# Nanobody mutations against an alpha-L-rhamnosidase C-terminal domain-containing protein from Actinomycetes

Target sequence: MILAQIEEWFHSGLAGIRAGSVAYRSLVVQPKVVGDLTHVKGSYRTPQGMARTEWTRGDGRFRLTVTVPTNTTAEVRVPTLGGRPGPTPDRATFTGVDGGYAVYRVPSGMYTFSTSTR

Starting nanobody (both chains numbered sequentially): DVQLVESGGGLVQPGGSLRLSCAASGDISSISTRGWYRQAPGKQRELVATIDNKGNPFYADSVKGRFTISRDNAKNTVYLQMNSLRPEDTAVYYCNAEDSRNIYSGKDYWGQGTLVTVSS

Co-folded model of the target and the binder:
Amino acid sequence: MILAQIEEWFHSGLAGIRAGSVAYRSLVVQPKVVGDLTHVKGSYRTPQGMARTEWTRGDGRFRLTVTVPTNTTAEVRVPTLGGRPGPTPDRATFTGVDGGYAVYRVPSGMYTFSTSTR
Amino acid sequence: DVQLVESGGGLVQPGGSLRLSCAASGDISSISTRGWYRQAPGKQRELVATIDNKGNPFYADSVKGRFTISRDNAKNTVYLQMNSLRPEDTAVYYCNAEDSRNIYSGKDYWGQGTLVTVSS
Repeated sequence: MILAQIEEWFHSGLAGIRAGSVAYRSLVVQPKVVGDLTHVKGSYRTPQGMARTEWTRGDGRFRLTVTVPTNTTAEVRVPTLGGRPGPTPDRATFTGVDGGYAVYRVPSGMYTFSTSTR
Repeated sequence: DVQLVESGGGLVQPGGSLRLSCAASGDISSISTRGWYRQAPGKQRELVATIDNKGNPFYADSVKGRFTISRDNAKNTVYLQMNSLRPEDTAVYYCNAEDSRNIYSGKDYWGQGTLVTVSS
């Protein structure tokens, strides 16, 4: 399906948004920090609304903002980049560390995560 | 202003244990992530362990399984239990605290450090 192929391209892209379940009621957000990129934005329209990610890095910090549509949950995988994870956002649940990612589960809302490498 | 005071450093034989303490005082209402760093002579300061505002720990690979970070919110104190110590753990250990309002500005508070020597 053409739309599914476009979604796979955005899913595998630097913003890292993908479906965790049918109809995107569950999302997985796993940004890929590659090369010298310092800023990436991504978005995807789901049946529940717009899912968005934006990440930046520089001066020893990585910051990831995630927008999760209404009636949607997300698993957010925050790159540790060899540094310390920042504080757990309100309403987020830390579920562990997996392969260089700090892993969180969040309900609908907007959340900011960070990592400090300084 | 926030003040951090470390204690518990000292001389220990390889395989031994030490417990470090870091008490926080002052304007601590916005402090969130607390942690321990260390610096050996001639090396850059490196992360050892952190504990966030909800008690979730994070460890550097070099200390995972040997060190345990914990906090006592009633005493505003963070602890580092160091077991199975090795000569390469010899360093000055610094307590760190991050201001949650300064996540965007990068403001951190540091203690003055406590020396840990692991001598074979």

Nothing here was measured: all structures and binding effects are computational predictions.

## Candidate 1: Tyr104→Trp

Tyr104→Trp, in the binder's CDR3, seemed to enhance predicted affinity. Both rings packed against Arg63 on a target strand, but the larger indole may have offered the arginine a broader surface. The mutation was kept.

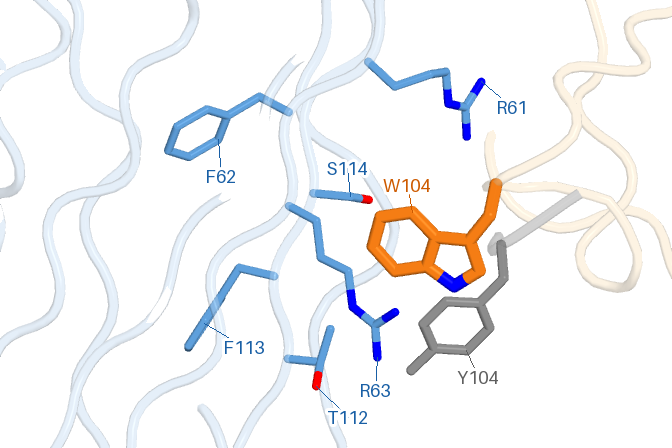
Tyr104→Trp near target Arg61, Arg63 and Thr112, with the old side chain gray, the new one orange and target residues blue. Dashes in these pictures mark polar contacts in a single prediction; a bond that most other predictions lack is treated as absent in the text.

## Candidate 2: Ser105→Leu

With Ser105→Leu in CDR3, the complex was predicted to be less stable. The serine had only grazed target Arg118, and the leucine variant could not be placed reliably. So faint a contact did not explain the loss, and serine stayed.

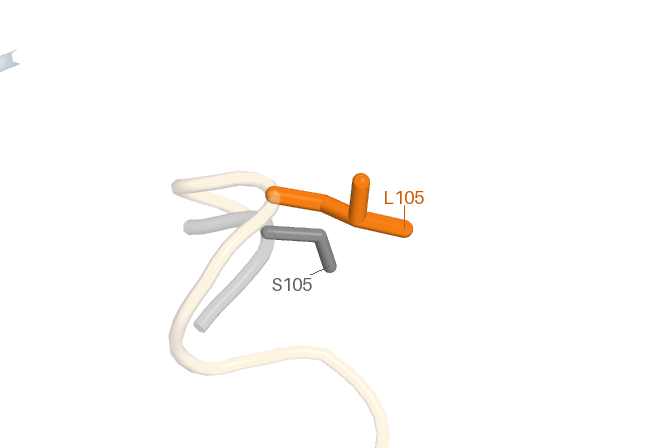
Ser105→Leu, with no target residue close enough to draw.

## Candidate 3: Ser32→Lys/Thr33→Gly/Glu98→Leu

Per the model, Ser32→Lys/Thr33→Gly/Glu98→Leu probably lowered affinity sharply, and it was discarded. No dependable pose emerged. The CDR1 residues had merely brushed the target's Arg84–Pro87 loop, whereas Glu98 in CDR3 had formed salt bridges with target Arg61 and Arg84. Losing that charge was the likeliest cause, though it was not tested alone.

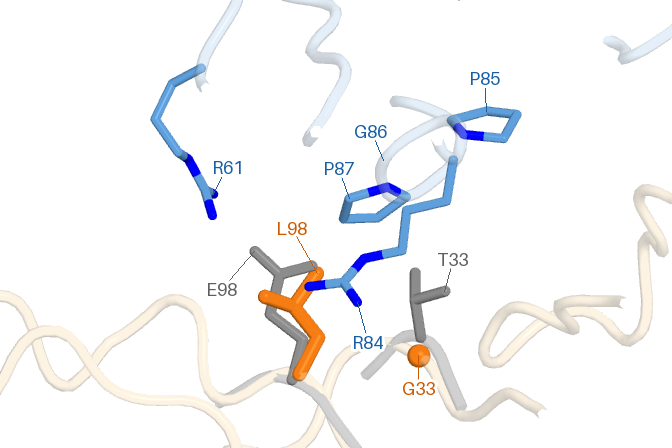
Glu98→Leu and Thr33→Gly laid onto the earlier pose, near target Arg61, Arg84 and Pro87.

## Candidate 4: Asp108→Gly

The binder with Asp108→Gly was expected to bind far less avidly than the best design so far. This CDR3 aspartate had formed a salt bridge with target Arg84, and without it the pose became uncertain. Glycine removed the charge and may also have loosened the loop. Aspartate was retained.

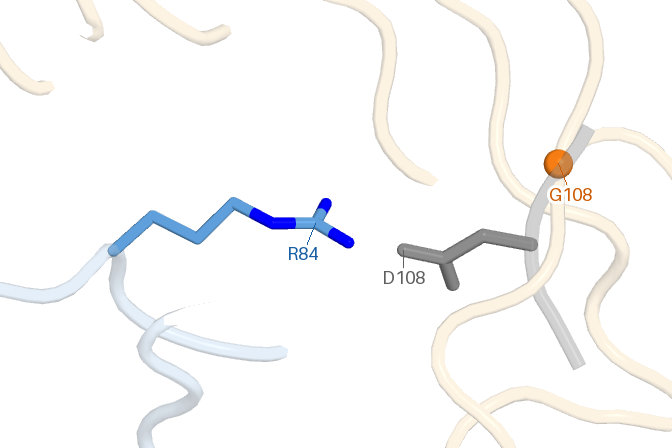
Asp108→Gly beside target Arg84.

## Candidate 5: Ile103→Leu/Gly106→Val

The Ile103→Leu/Gly106→Val variant outperformed the best design so far in predicted binding and replaced it. In CDR3, residue 103 switched its backbone hydrogen bond from target Arg61 to Arg63 and packed on Thr112 and Ser114 as well as Pro87. Val106 traded glycine's backbone bond to target Arg118 for packing on Arg61.

Elsewhere, binder Phe58 shifted from target Thr80 to Arg84, while binder Asn96 lost its hydrogen bond to Arg84 and Glu98 its packing there. A better fit against the target's strands may have outweighed these losses, but neither mutation could be credited alone.

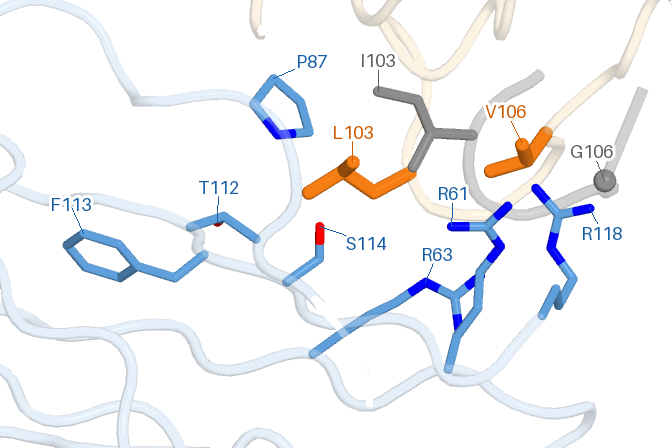
Ile103→Leu/Gly106→Val near target Arg61, Arg63, Thr112 and Ser114, with the old binder laid onto the new pose.

## Candidate 6: Ile28→Val/Ser32→Thr/Ser105→Asn

Ile28→Val/Ser32→Thr/Ser105→Asn appeared to raise computed affinity and was carried forward. In CDR1, Thr32 packed on target Pro87 as serine had by then, while positions 28 and 105 made no lasting contact before or after. Binder Asp52 gained packing on Pro87, and Leu103 moved from Pro87 to target Arg63. These shifts did not clearly explain the gain.

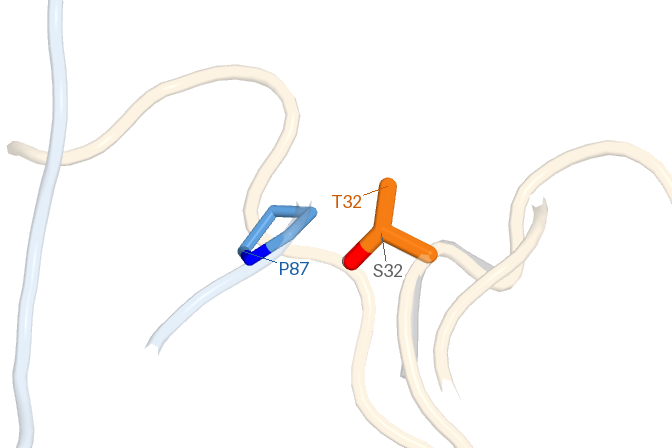
Ser32→Thr beside target Pro87.

## Candidate 7: Thr33→Ile/Pro57→Ile

Once the binder acquired Thr33→Ile/Pro57→Ile, the modelled complex was much less stable, and the pair was dropped. Its pose was unreliable, although Thr33 had scarcely reached target Arg84 and Pro87, and Pro57 had only skimmed target Phe94. Proline restricts the backbone, so replacing it may have disturbed CDR2.

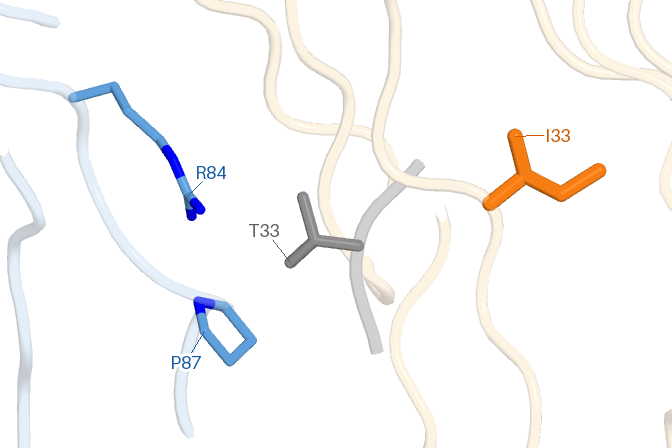
Thr33→Ile laid onto the earlier pose, near target Arg84 and Pro87.

## Candidate 8: Thr33→Ile/Arg34→Met

According to the model, Thr33→Ile/Arg34→Met in CDR1 probably boosted affinity, and both mutations were kept. Ile33 packed on target Gly86, whose lack of a side chain lets a nonpolar group approach closely. Binder Lys54 gained a hydrogen bond to the backbone of target Ala92. Position 34 made no steady contact either way, though removing its positive charge might have helped near so many target arginines. Ile33's presence here pointed to Pro57→Ile as the previous candidate's problem.

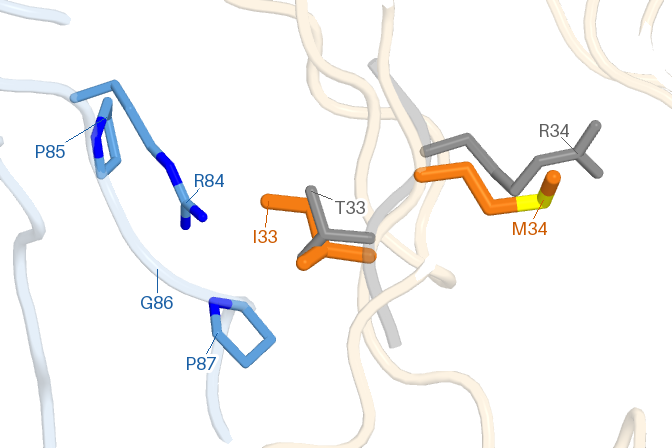
Thr33→Ile/Arg34→Met near target Arg84, Pro85, Gly86 and Pro87.

## Candidate 9: Asp52→Met/Glu98→Asp

The binder with Asp52→Met/Glu98→Asp was predicted to bind much less avidly than the best design so far, and it was set aside. No convincing pose was found. Asp52 in CDR2 had packed on target Pro87 and hydrogen-bonded to both the side chain and backbone of Thr88, a role methionine suits poorly. Asp98 kept its charge but may have been too short to span target Arg61 and Arg84.

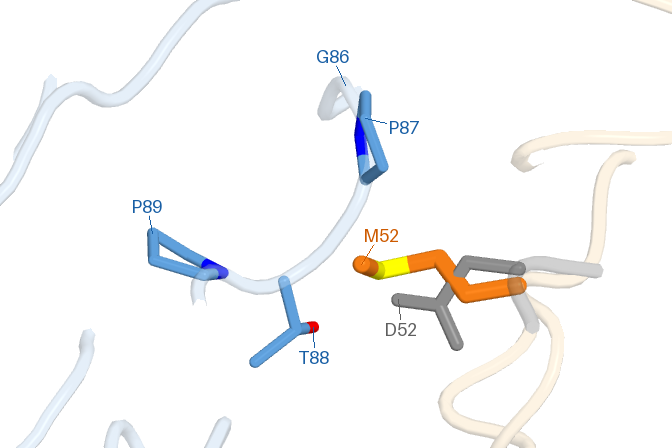
Asp52→Met laid onto the earlier pose, near target Pro87 and Thr88.

## Candidate 10: Asp52→Tyr/Lys54→Thr/Trp104→Gln

The Asp52→Tyr/Lys54→Thr/Trp104→Gln variant fell far short of the best design so far in computed binding and was rejected. Tyr52 lay along target Pro85–Pro87 and bonded to the Pro85 backbone, but gave up the bonds to Thr88. Thr54 lost lysine's packing on Thr88 and its bonds to the target backbone at Pro89 and Ala92. Gln104 hardly reached target Arg63.

Binder Asn56 also let go of target Thr88 and Phe94, and Thr32 of Pro87. New contacts from binder Leu103 to Pro87 and Asp108 to Arg61 apparently could not compensate.

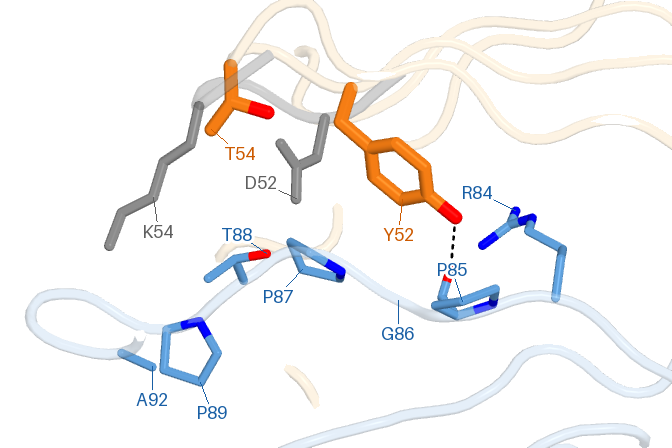
Asp52→Tyr/Lys54→Thr near target Pro85, Thr88, Pro89 and Ala92.

## Candidate 11: Leu103→Thr

Leu103→Thr seemed to leave predicted affinity about intact. Threonine kept the backbone bond and packing with target Arg63 but lost Thr112 and Ser114, suggesting that this extra packing was dispensable. With no clear gain, leucine stayed.

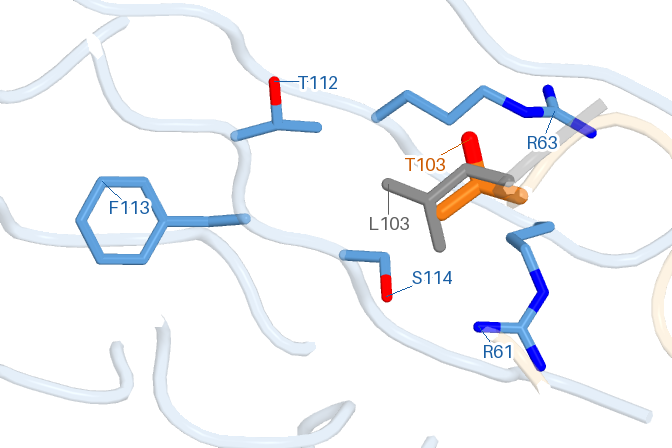
Leu103→Thr near target Arg63, Thr112 and Ser114.

## Candidate 12: Asp52→Asn/Asn53→Ala/Leu103→Phe

With Asp52→Asn/Asn53→Ala/Leu103→Phe, the complex was expected to be far less stable, and none was kept. The binder's placement became uncertain. Asn53 had only glancing contact with target Thr88, so suspicion fell on the other mutations: neutral Asn52 may have bonded less well to Thr88, or Phe103 may have crowded target Arg63, Thr112 and Ser114.

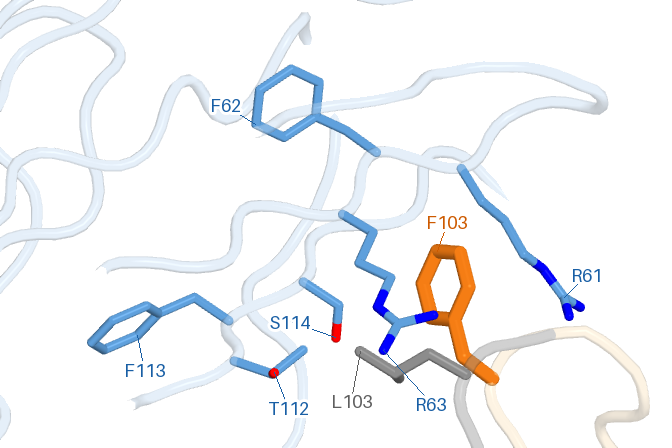
Leu103→Phe near target Arg63, Thr112 and Ser114.

## Candidate 13: Thr32→Asp/Lys54→Thr

In the model, Thr32→Asp/Lys54→Thr probably lowered affinity greatly, and it was discarded. Asp32 still packed on target Pro87, but set a charge against a nonpolar ring. The short Thr54 barely reached target Thr88 and again lacked lysine's bonds to Pro89 and Ala92. Binder Asp52 and Leu103 also lost packing on target Pro87 and Arg63, respectively.

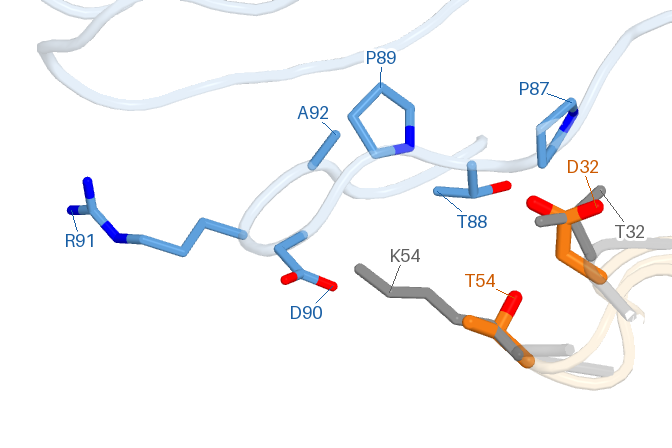
Thr32→Asp/Lys54→Thr near target Pro87, Thr88, Pro89 and Ala92.

## Candidate 14: Ile33→Phe

The binder with Ile33→Phe was predicted to bind far less avidly than the best design so far, so isoleucine stayed. Phe33 touched target Arg84 and Pro87 as well as Gly86, and binder Leu103 regained Pro87. However, binder Thr32 and Asp52 both lost Pro87, and Asp52 lost its bond to the target's Thr88 backbone. The bulky ring seemed to win its contacts by displacing its neighbours.

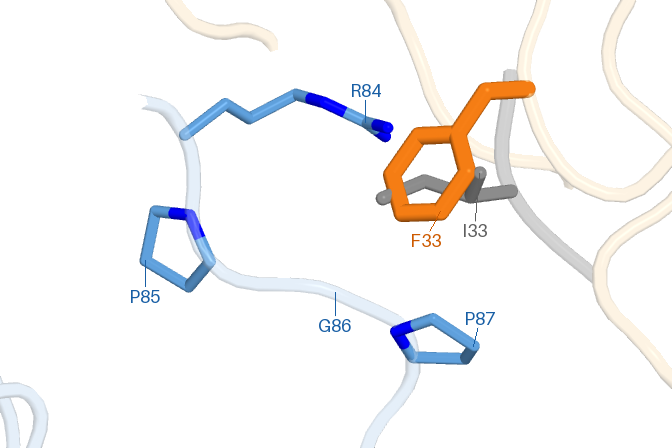
Ile33→Phe near target Arg84, Gly86 and Pro87.

## Candidate 15: Thr50→Gln/Asn53→Asp

The Thr50→Gln/Asn53→Asp variant, mutated in CDR2, surpassed the best design so far in modelled binding and was adopted. Where threonine had just grazed target Arg84, the longer Gln50 packed on it and hydrogen-bonded to both it and the Pro85 backbone. This was a plausible source of the gain, though not an isolated one. Asp53 lost asparagine's faint contact with target Thr88.

Binder Ile33 gained packing on target Pro87 as Asp52 lost it. Binder Lys54 left target Pro89 and Ala92 to bond with the Thr88 backbone and pack on Asp90.

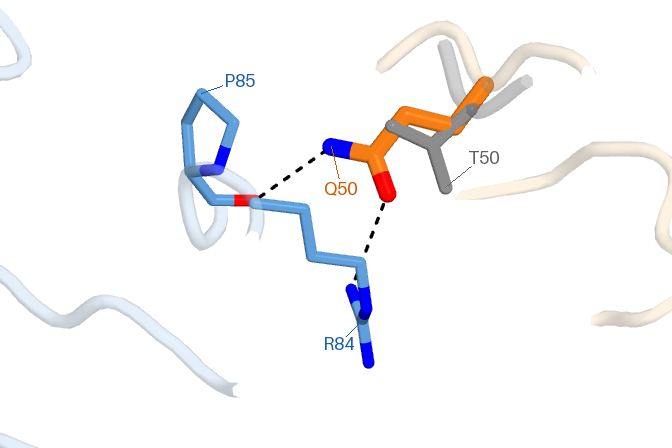
Thr50→Gln beside target Arg84 and Pro85.

## Candidate 16: Val106→His

Val106→His appeared to diminish predicted affinity and was not kept. Histidine preserved the packing on target Arg61 and added a hydrogen bond to it. However, binder Glu98 lost its salt bridge with that arginine, and Leu103 lost target Thr112. The new bond probably displaced a more valuable interaction.

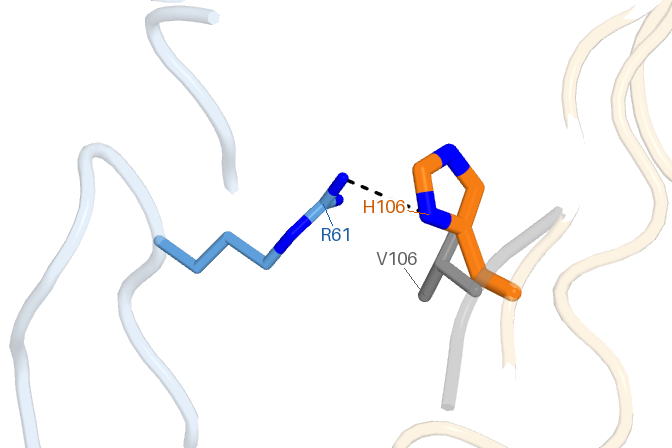
Val106→His beside target Arg61.

## Candidate 17: Asp52→Ala/Leu103→Lys

With Asp52→Ala/Leu103→Lys, the computed complex was far less stable, and the pair was rejected. No trustworthy pose remained. Alanine could not reproduce aspartate's hydrogen bonds to target Thr88, and lysine brought positive charge to a position that had packed on target Arg63. Either could have been responsible.

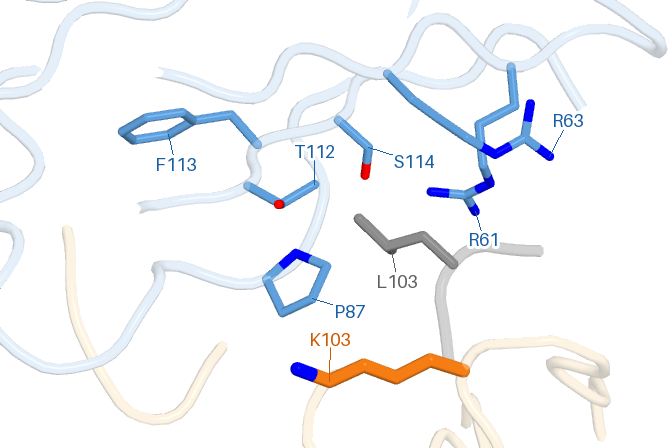
Leu103→Lys laid onto the earlier pose, near target Arg61, Arg63 and Thr112.

## The final design

Candidate 15 was the best overall, with a confidently modelled interface and far better predicted binding than the start. It carried Ile28→Val/Ser32→Thr/Thr33→Ile/Arg34→Met/Thr50→Gln/Asn53→Asp/Ile103→Leu/Tyr104→Trp/Ser105→Asn/Gly106→Val.

Final sequence: DVQLVESGGGLVQPGGSLRLSCAASGDVSSITIMGWYRQAPGKQRELVAQIDDKGNPFYADSVKGRFTISRDNAKNTVYLQMNSLRPEDTAVYYCNAEDSRNLWNVKDYWGQGTLVTVSS

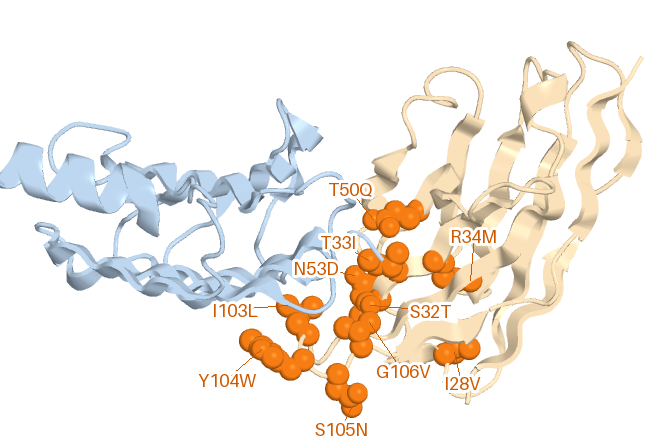
The final complex, with the target pale blue, the binder pale orange and side chains that differ from the start as orange spheres.

## What this target wants from a binder

Around target Arg84, the predictions favored acidic and hydrogen-bonding partners: binder Glu98, which also bridged to Arg61, along with Gln50 and framework Tyr37. Binder Leu47 and Phe58 supplied packing. Asp108 also appeared worth keeping, although its salt bridge was not among the final contacts.

Along the target's Gly86–Asp90 loop, they favored medium-sized, uncharged side chains at binder positions 32 and 33. Binder Asp52 and Asn56 hydrogen-bonded to Thr88, and the long Lys54 ended in a salt bridge with Asp90. Every candidate replacing Asp52, Lys54, Pro57 or Glu98 fared far worse, though always with other mutations present.

On the target's strands, they favored a large aromatic at binder position 104 and leucine or threonine at 103 against Arg63, with a compact, nonpolar valine at 106 against Arg61.

They disfavored removing the acids facing Arg84, leucine at binder position 105, and rings such as Phe33 or His106, which gained contacts while their neighbours lost established ones.